# Reading a nanobody interface on ATPase inhibitor subunit zeta

The target was ATPase inhibitor subunit zeta from Skermanella, possibly a single domain of it, and the binder was a nanobody of 121 residues. Every structure and outcome here was computed, and none was measured.

Target sequence: MYPSTERQNGIEAQFSLGQQLLFRAQVRRARRLAAWAAGKRRLTPSQASEYADVLVGLQMEPRGNRLIVDRVYLDLVRDGLDMPRALVEREAEHLLTLAEAEIGEAGAPAPRHALA

Starting nanobody: QVQLVESGGGLVQAGGSLRLSCAASGYGYLPLMMGWFRQAPGKEREGVAAMRLASGEPLYADSVKGRFTISRDKGKNTVYLQMDSLKPEDTATYYCAAMAVGRDDLVEIHWGQGTQVTVSS

Here is the predicted structure of the unmutated complex.
Amino acid sequence: MYPSTERQNGIEAQFSLGQQLLFRAQVRRARRLAAWAAGKRRLTPSQASEYADVLVGLQMEPRGNRLIVDRVYLDLVRDGLDMPRALVEREAEHLLTLAEAEIGEAGAPAPRHALA
Amino acid sequence: QVQLVESGGGLVQAGGSLRLSCAASGYGYLPLMMGWFRQAPGKEREGVAAMRLASGEPLYADSVKGRFTISRDKGKNTVYLQMDSLKPEDTATYYCAAMAVGRDDLVEIHWGQGTQVTVSS
């Protein structure tokens, strides 16, 4: 059992360098999921930009991955698009996998193993 | 590129009140979380209060719960810290911080220059 997680969940933890690094792929995924949905919803470019900002903001919330899927699903259904939630979830997972691969290739750190 | 402008610090008697404000601006950045940190001489910088901007959910350090209130202007990237029942132990430089994301998907933390709060006995 690790030391108390309450100290790790405080305000300092929310503003840590580790938190900064964790979110890059998730932000990219949220933006791409927003664009995917905006196309189906026929949003204008300005509306699409605002929509992407909404999803990126939700990513910061507890359970942000679930919140962005739920938001996209409900918006599509509200607009009359017959879209199963599972399809939105699969698209979100697919886009995260792509974002992780892209960021890993572009920003892979130098090995820190025994050579140091 | 993201600029944080703090105001509202000053000298106050113990038991008094002050209100800090911080406005975030910058092209191509989306603030996601804003908050306040403080640092007294010889001490580590510590978190005081923060707010997730999408929900408005506040977070507080235990030492300030019930005395300090973080709030924001809806639809603007400005947060406020209402500090009531101030104690000499609250004397510190108070820094605004914003966690923001740029167009390159990088999430960065930006800091203000700080404003002094001094609470005299």

Residues are numbered sequentially along each chain, without an antibody numbering scheme.

The starting design sat on a mostly helical surface. Its CDR1 residues L30 and L32 lay against target V56, while binder M33, F37, A97, M99 and I109 gathered around target F15. CDR2 met the target loop at E61 and P62, and CDR3 reached target Q20, F23, R24, R28 and R31. This design was the initial running best, and each variant added one mutation to the running best of the moment.

## 1. L to G at position 32

Binder L32, in CDR1, rested against target V56 and M60. With glycine there, the nanobody was predicted to bind much more weakly. G32 made no lasting contact, the pose shifted, and binder L30 lost target D53 and V56. Removing the side chain probably took away a hydrophobic anchor.

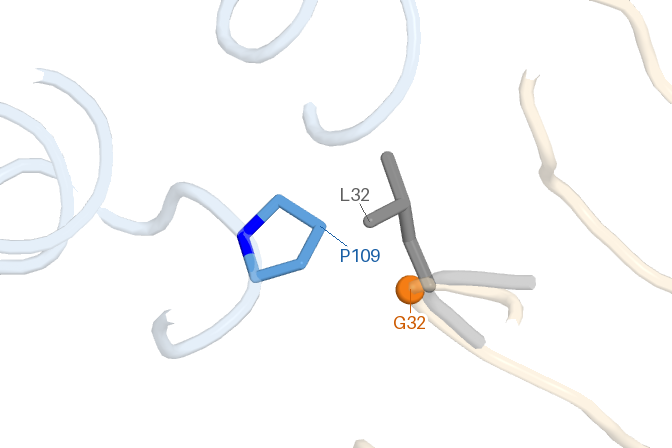
L to G at position 32 near target P109, with the old binder laid onto the new pose; in close-ups the old side chain is gray, the new one orange and target residues blue. The close-ups each come from a single predicted structure, whose polar contacts are dashed; only those that persist from model to model count as bonds in the text.

## 2. L to W at position 32

Tryptophan next replaced the same leucine beside target V56 and M60. This variant was also predicted to bind much more weakly, and it could not be placed reliably on the target. The indole ring was probably too large for the space.

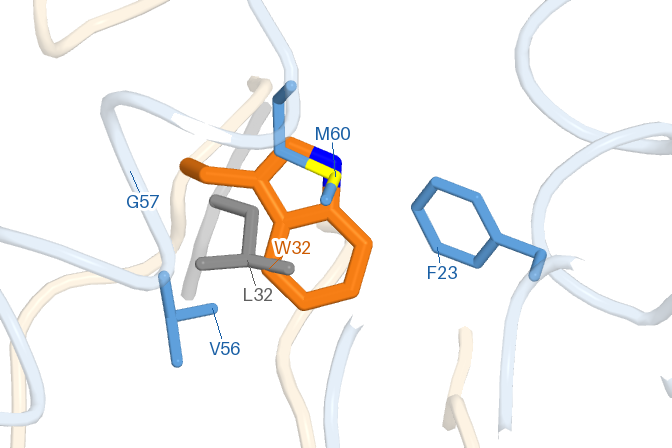
L to W at position 32, with target F23, V56, G57 and M60.

## 3. L to H at position 59

Binder L59, in CDR2, only grazed target I11 and Q14. The histidine variant was predicted to bind more weakly. H59 settled against target Q14 and binder Y29 gained contacts, but binder L30 and L32 both lost target V56. That distant loss may have outweighed the gains.

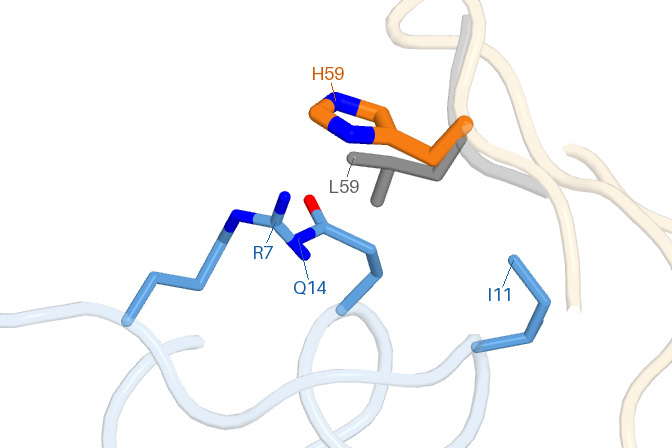
L to H at position 59, with target R7, I11 and Q14 and the old binder laid onto the new pose.

## 4. S to F at position 55

Binder S55, in CDR2, hydrogen-bonded to target E61 through both side chain and backbone. Phenylalanine weakened predicted binding. The ring lay against target P62, the bonds to E61 disappeared, and binder L30 and L32 left target V56. Nonpolar contact seemed a poor substitute for the hydroxyl.

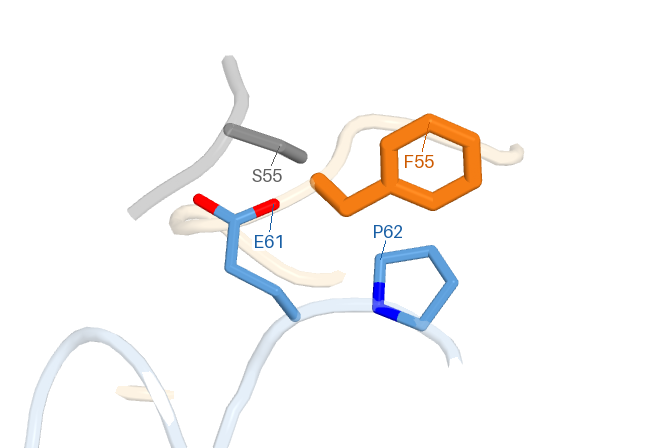
S to F at position 55, with target E61 and P62.

## 5. R to G at position 52

Binder R52, in CDR2, hydrogen-bonded to target Q14 and the backbone of M60, and lay along E61 and P62. Cut back to glycine, the design was predicted to bind more weakly. G52 only brushed target E61, so the likely cost was the arginine's reach and hydrogen bonding.

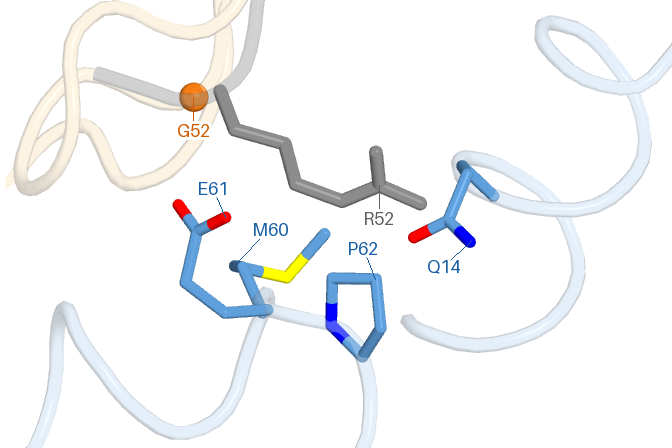
R to G at position 52, with target Q14, M60, E61 and P62.

## 6. D to L at position 105

Binder D105, in CDR3, formed salt bridges with target R28 and R31. The leucine variant was predicted to bind far more weakly, and no dependable binding arrangement emerged. A wholly nonpolar side chain plausibly suited these charged neighbours poorly.

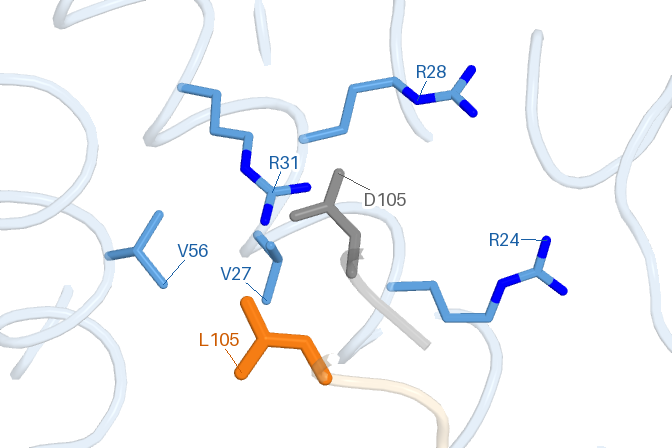
D to L at position 105, with target R24, V27, R28, R31 and V56.

## 7. D to T at position 105

Threonine then replaced the same aspartate, the partner of target R28 and R31. Predicted binding was about unchanged, and the running best stayed. T105 lay against both arginines without salt bridges. Taken with leucine, this suggested that a small polar side chain mattered more than the charge itself.

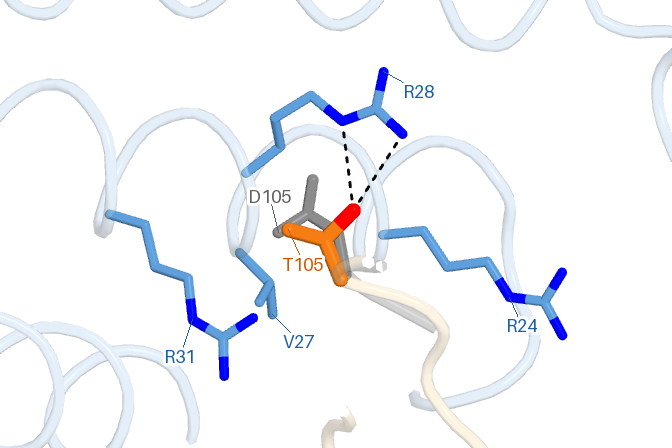
D to T at position 105, with target R24, V27, R28 and R31.

## 8. D to F at position 104

Binder D104, in CDR3, had only fleeting contact with target R24, R28 and R31. With phenylalanine, the nanobody was predicted to bind more weakly. F104 found no stable partner, while binder G102 lost its backbone hydrogen bond to target R31 and binder L106 left target R24. The ring may have unsettled the loop, besides removing a charge complementary to the arginines.

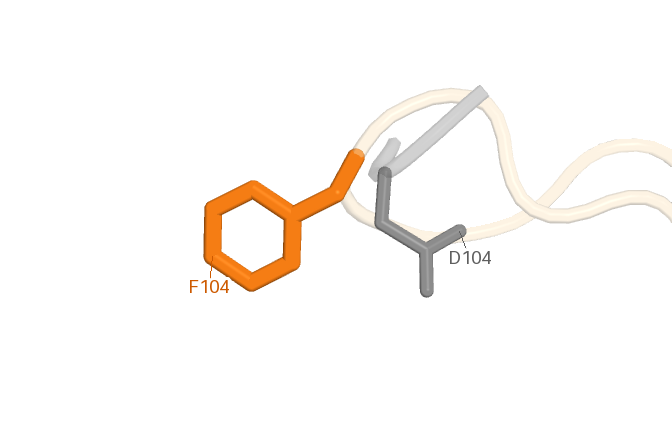
D to F at position 104, with no target residue close enough to be drawn.

## 9. G to D at position 35

Binder G35, at the end of CDR1, lightly touched target F15. The aspartate variant was predicted to bind much more weakly and yielded no trustworthy model of the complex. A carboxylate here would probably crowd the target's ring and bury a charge in nonpolar surroundings.

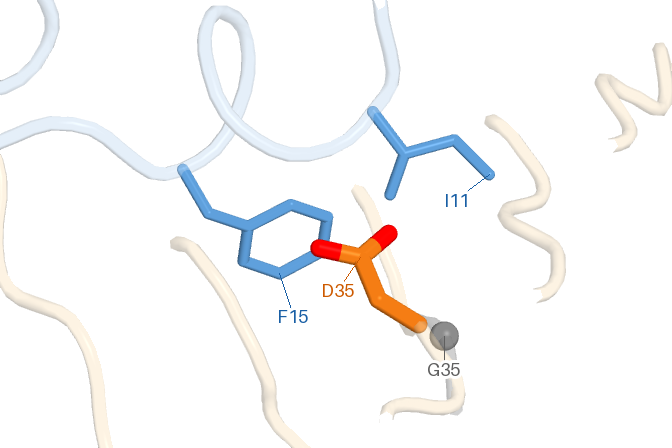
G to D at position 35, with target I11 and F15 and the variant laid onto the earlier design's pose.

## 10. L to V at position 32

Valine replaced binder L32, which touched target V56 and M60. This variant was predicted to bind more tightly and became the running best. V32 kept target M60, binder V101 took up contact with target V56, and binder D104 gained salt bridges to target R24 and R28. Glycine had apparently been too small and tryptophan too large, whereas valine may have kept the anchor while letting CDR3 settle closer.

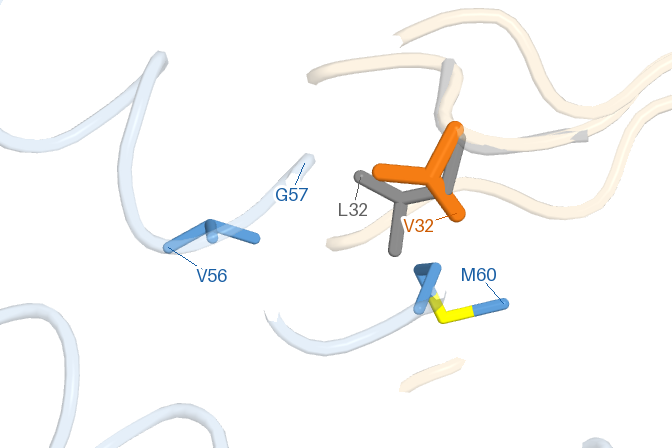
L to V at position 32, with target V56, G57 and M60.

## 11. A to V at position 54

In the running best, now carrying V32, binder A54 of CDR2 touched target G57 and E61. The valine variant was predicted to bind about as tightly and was not kept. V54 touched only G57, so the added bulk seemed to find nothing useful to fill.

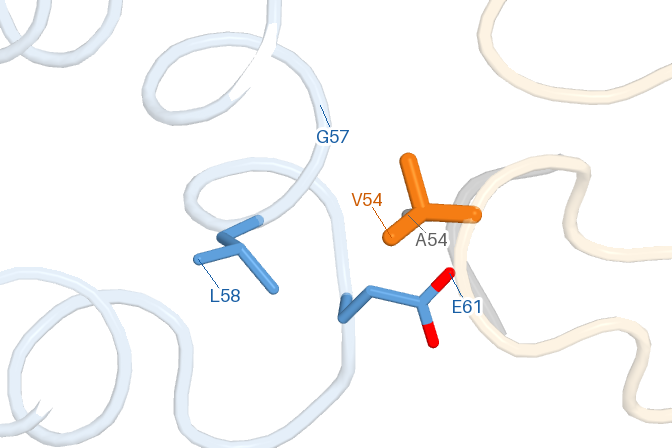
A to V at position 54, with target G57, L58 and E61.

## 12. S to A at position 55

Alanine removed just the hydroxyl from binder S55, the hydrogen-bonding partner of target E61. Weaker binding was predicted. A55 touched target P62 instead, the pose shifted, and binder R52 lost its bond to target Q14. Since a small replacement fared poorly as well as a large one, the hydroxyl itself probably helped position CDR2.

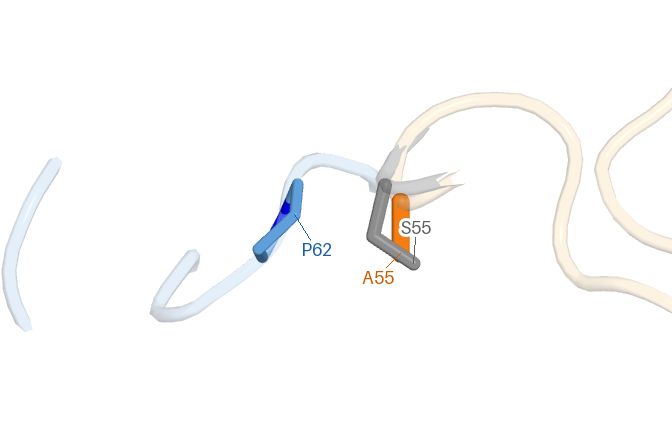
S to A at position 55, with target P62 and the old binder laid onto the new pose.

## 13. V to T at position 101

Binder V101, in CDR3, nestled against target V27 and V56. Threonine has nearly the same shape, with a hydroxyl replacing a methyl. The variant was predicted to bind more weakly. T101 only skimmed target V27, R31 and V56, and binder D104 lost its salt bridges. The two target valines apparently preferred a nonpolar neighbour.

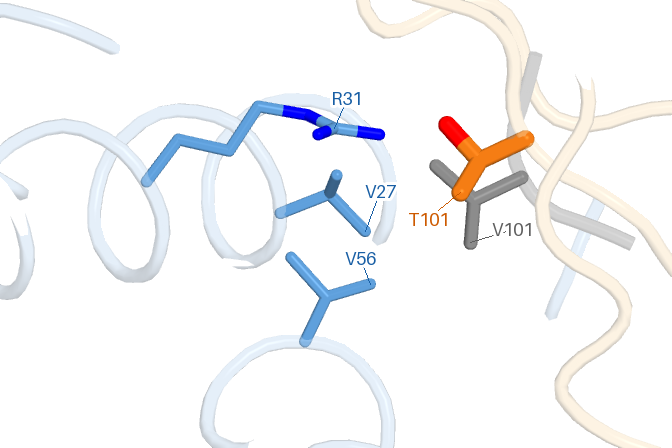
V to T at position 101, with target V27, R31 and V56.

## 14. M to R at position 99

Binder M99, in CDR3, lay against target F15 and M60. With arginine, the design was predicted to bind more tightly, and it became the running best. R99 touched target F15 and F23, binder V107 gained a backbone hydrogen bond to target Q20, and binder I109 reached target L17. Binder R52 gave up its bond to the target M60 backbone. Arginine's long chain and flat, charged tip can lie favorably against aromatic rings, which may explain the gain.

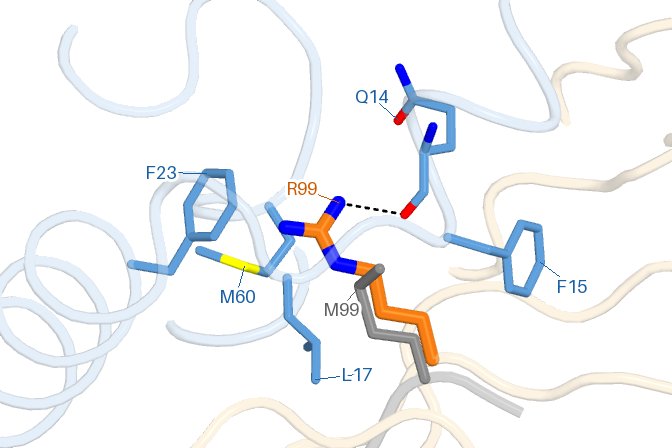
M to R at position 99, with target Q14, F15, L17, F23 and M60.

## 15. S to D at position 55

The running best now carried V32 and R99, and its S55 still hydrogen-bonded to target E61. The aspartate variant was predicted to bind far more weakly. D55 put a negative charge beside that glutamate, and binder R52 lost target Q14. Repulsion probably compounded the loss of the hydrogen bonds.

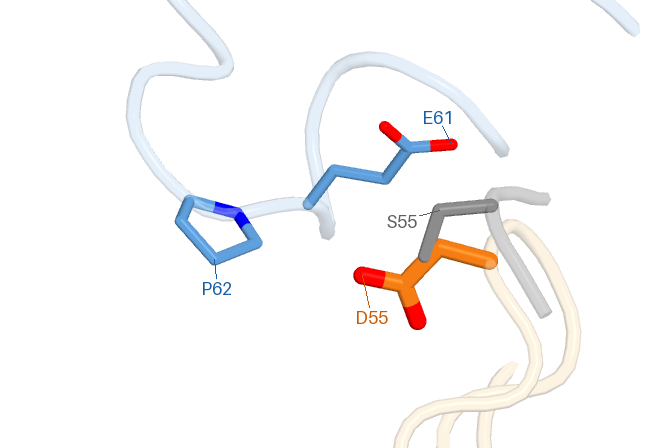
S to D at position 55, with target E61 and P62.

## 16. R to S at position 103

Binder R103, in CDR3, had no persistent target contact in the running best. Serine left predicted binding much the same and was not carried forward. S103 was equally unengaged, suggesting that this side chain contributed little.

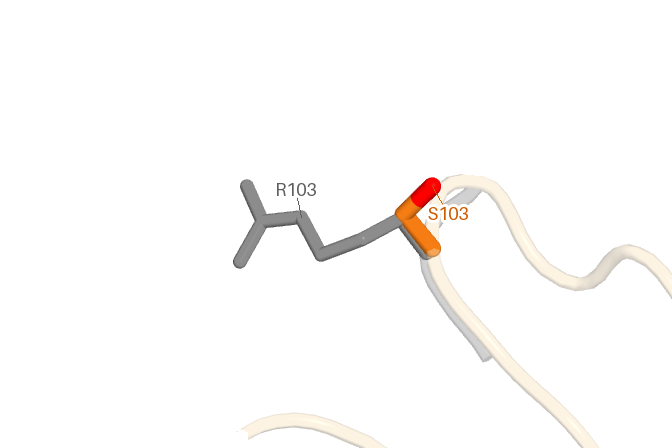
R to S at position 103, with no target residue close enough to be drawn.

## 17. R to M at position 52

Binder R52 still hydrogen-bonded to target Q14 and lay along E61 and P62. With methionine, the nanobody was predicted to bind more weakly. M52 preserved contact with E61 and P62 but not the bond to Q14. Together with the glycine variant, this suggested that length alone was insufficient and the polar, positive tip mattered.

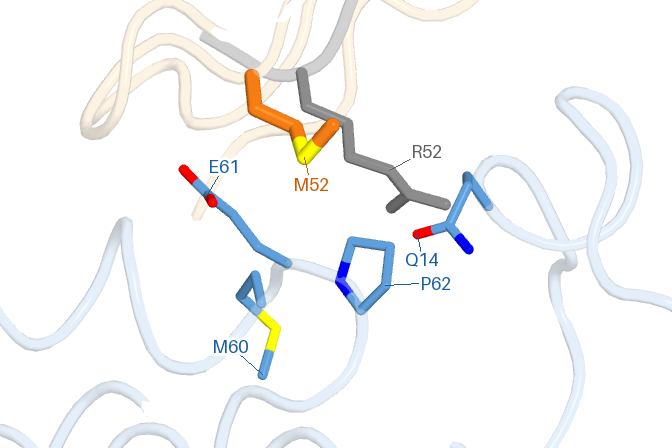
R to M at position 52, with target Q14, M60, E61 and P62.

## 18. G to D at position 102

Binder G102, in CDR3, made no sustained target contact in the running best. The aspartate variant was predicted to bind about equally well and was not kept. D102 made a backbone hydrogen bond to target R31, but binder D104 lost its salt bridge to target R24 and binder R99 left target F23. The gain and losses may have cancelled.

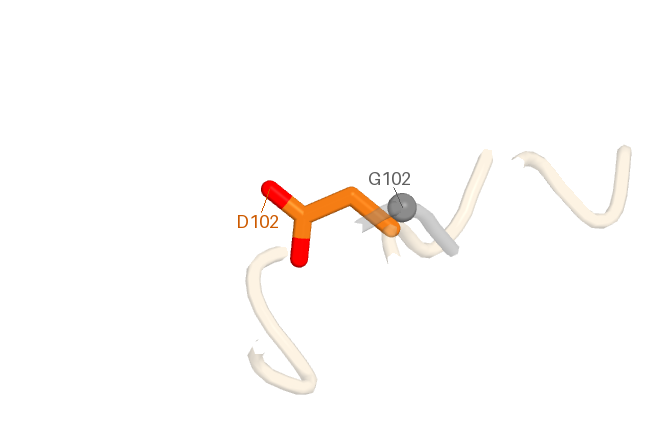
G to D at position 102, with no target residue close enough to be drawn.

## What this target wants from a binder

The best design overall was variant 14, combining L to V at position 32 with M to R at position 99. It was predicted to bind much more tightly than the start, and its interface was modelled with confidence.

Final nanobody: QVQLVESGGGLVQAGGSLRLSCAASGYGYLPVMMGWFRQAPGKEREGVAAMRLASGEPLYADSVKGRFTISRDKGKNTVYLQMDSLKPEDTATYYCAARAVGRDDLVEIHWGQGTQVTVSS

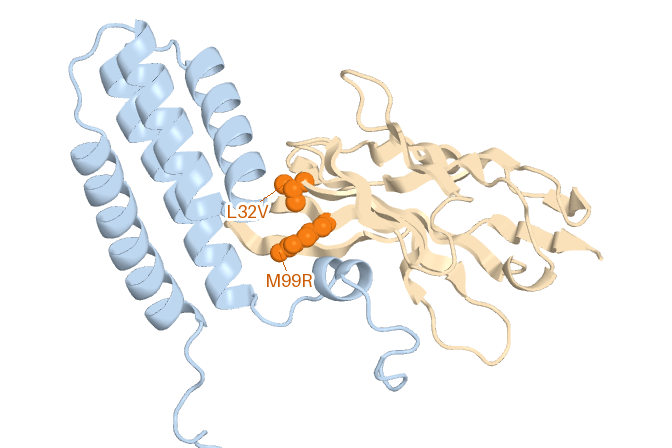
The whole final complex, with the target pale blue, the binder pale orange and side chains that differ from the start as orange spheres.

On the nonpolar surfaces, the predictions favored close fit: a compact hydrophobic valine at binder position 32 against target M60, and another at 101 against target V27 and V56. Beside target F15, they favored glycine at binder position 35 and arginine at 99, which also reached target F23. Binder M33, F37, A97 and I109 surrounded F15 too, but were never varied.

On the polar surfaces, they favored arginine at binder position 52 for target Q14, and serine at 55 for target E61. Facing target R24, R28 and R31, they favored aspartate at binder position 104 and aspartate or threonine at 105. Binder positions 54, 102 and 103 tolerated the replacement tried at each.

The predictions argued most strongly against glycine or tryptophan at binder position 32, aspartate at 35 or 55, and leucine at 105. They also disfavored histidine at 59, threonine at 101, phenylalanine at 104, and losing the hydrogen-bonding side chains at 52 and 55.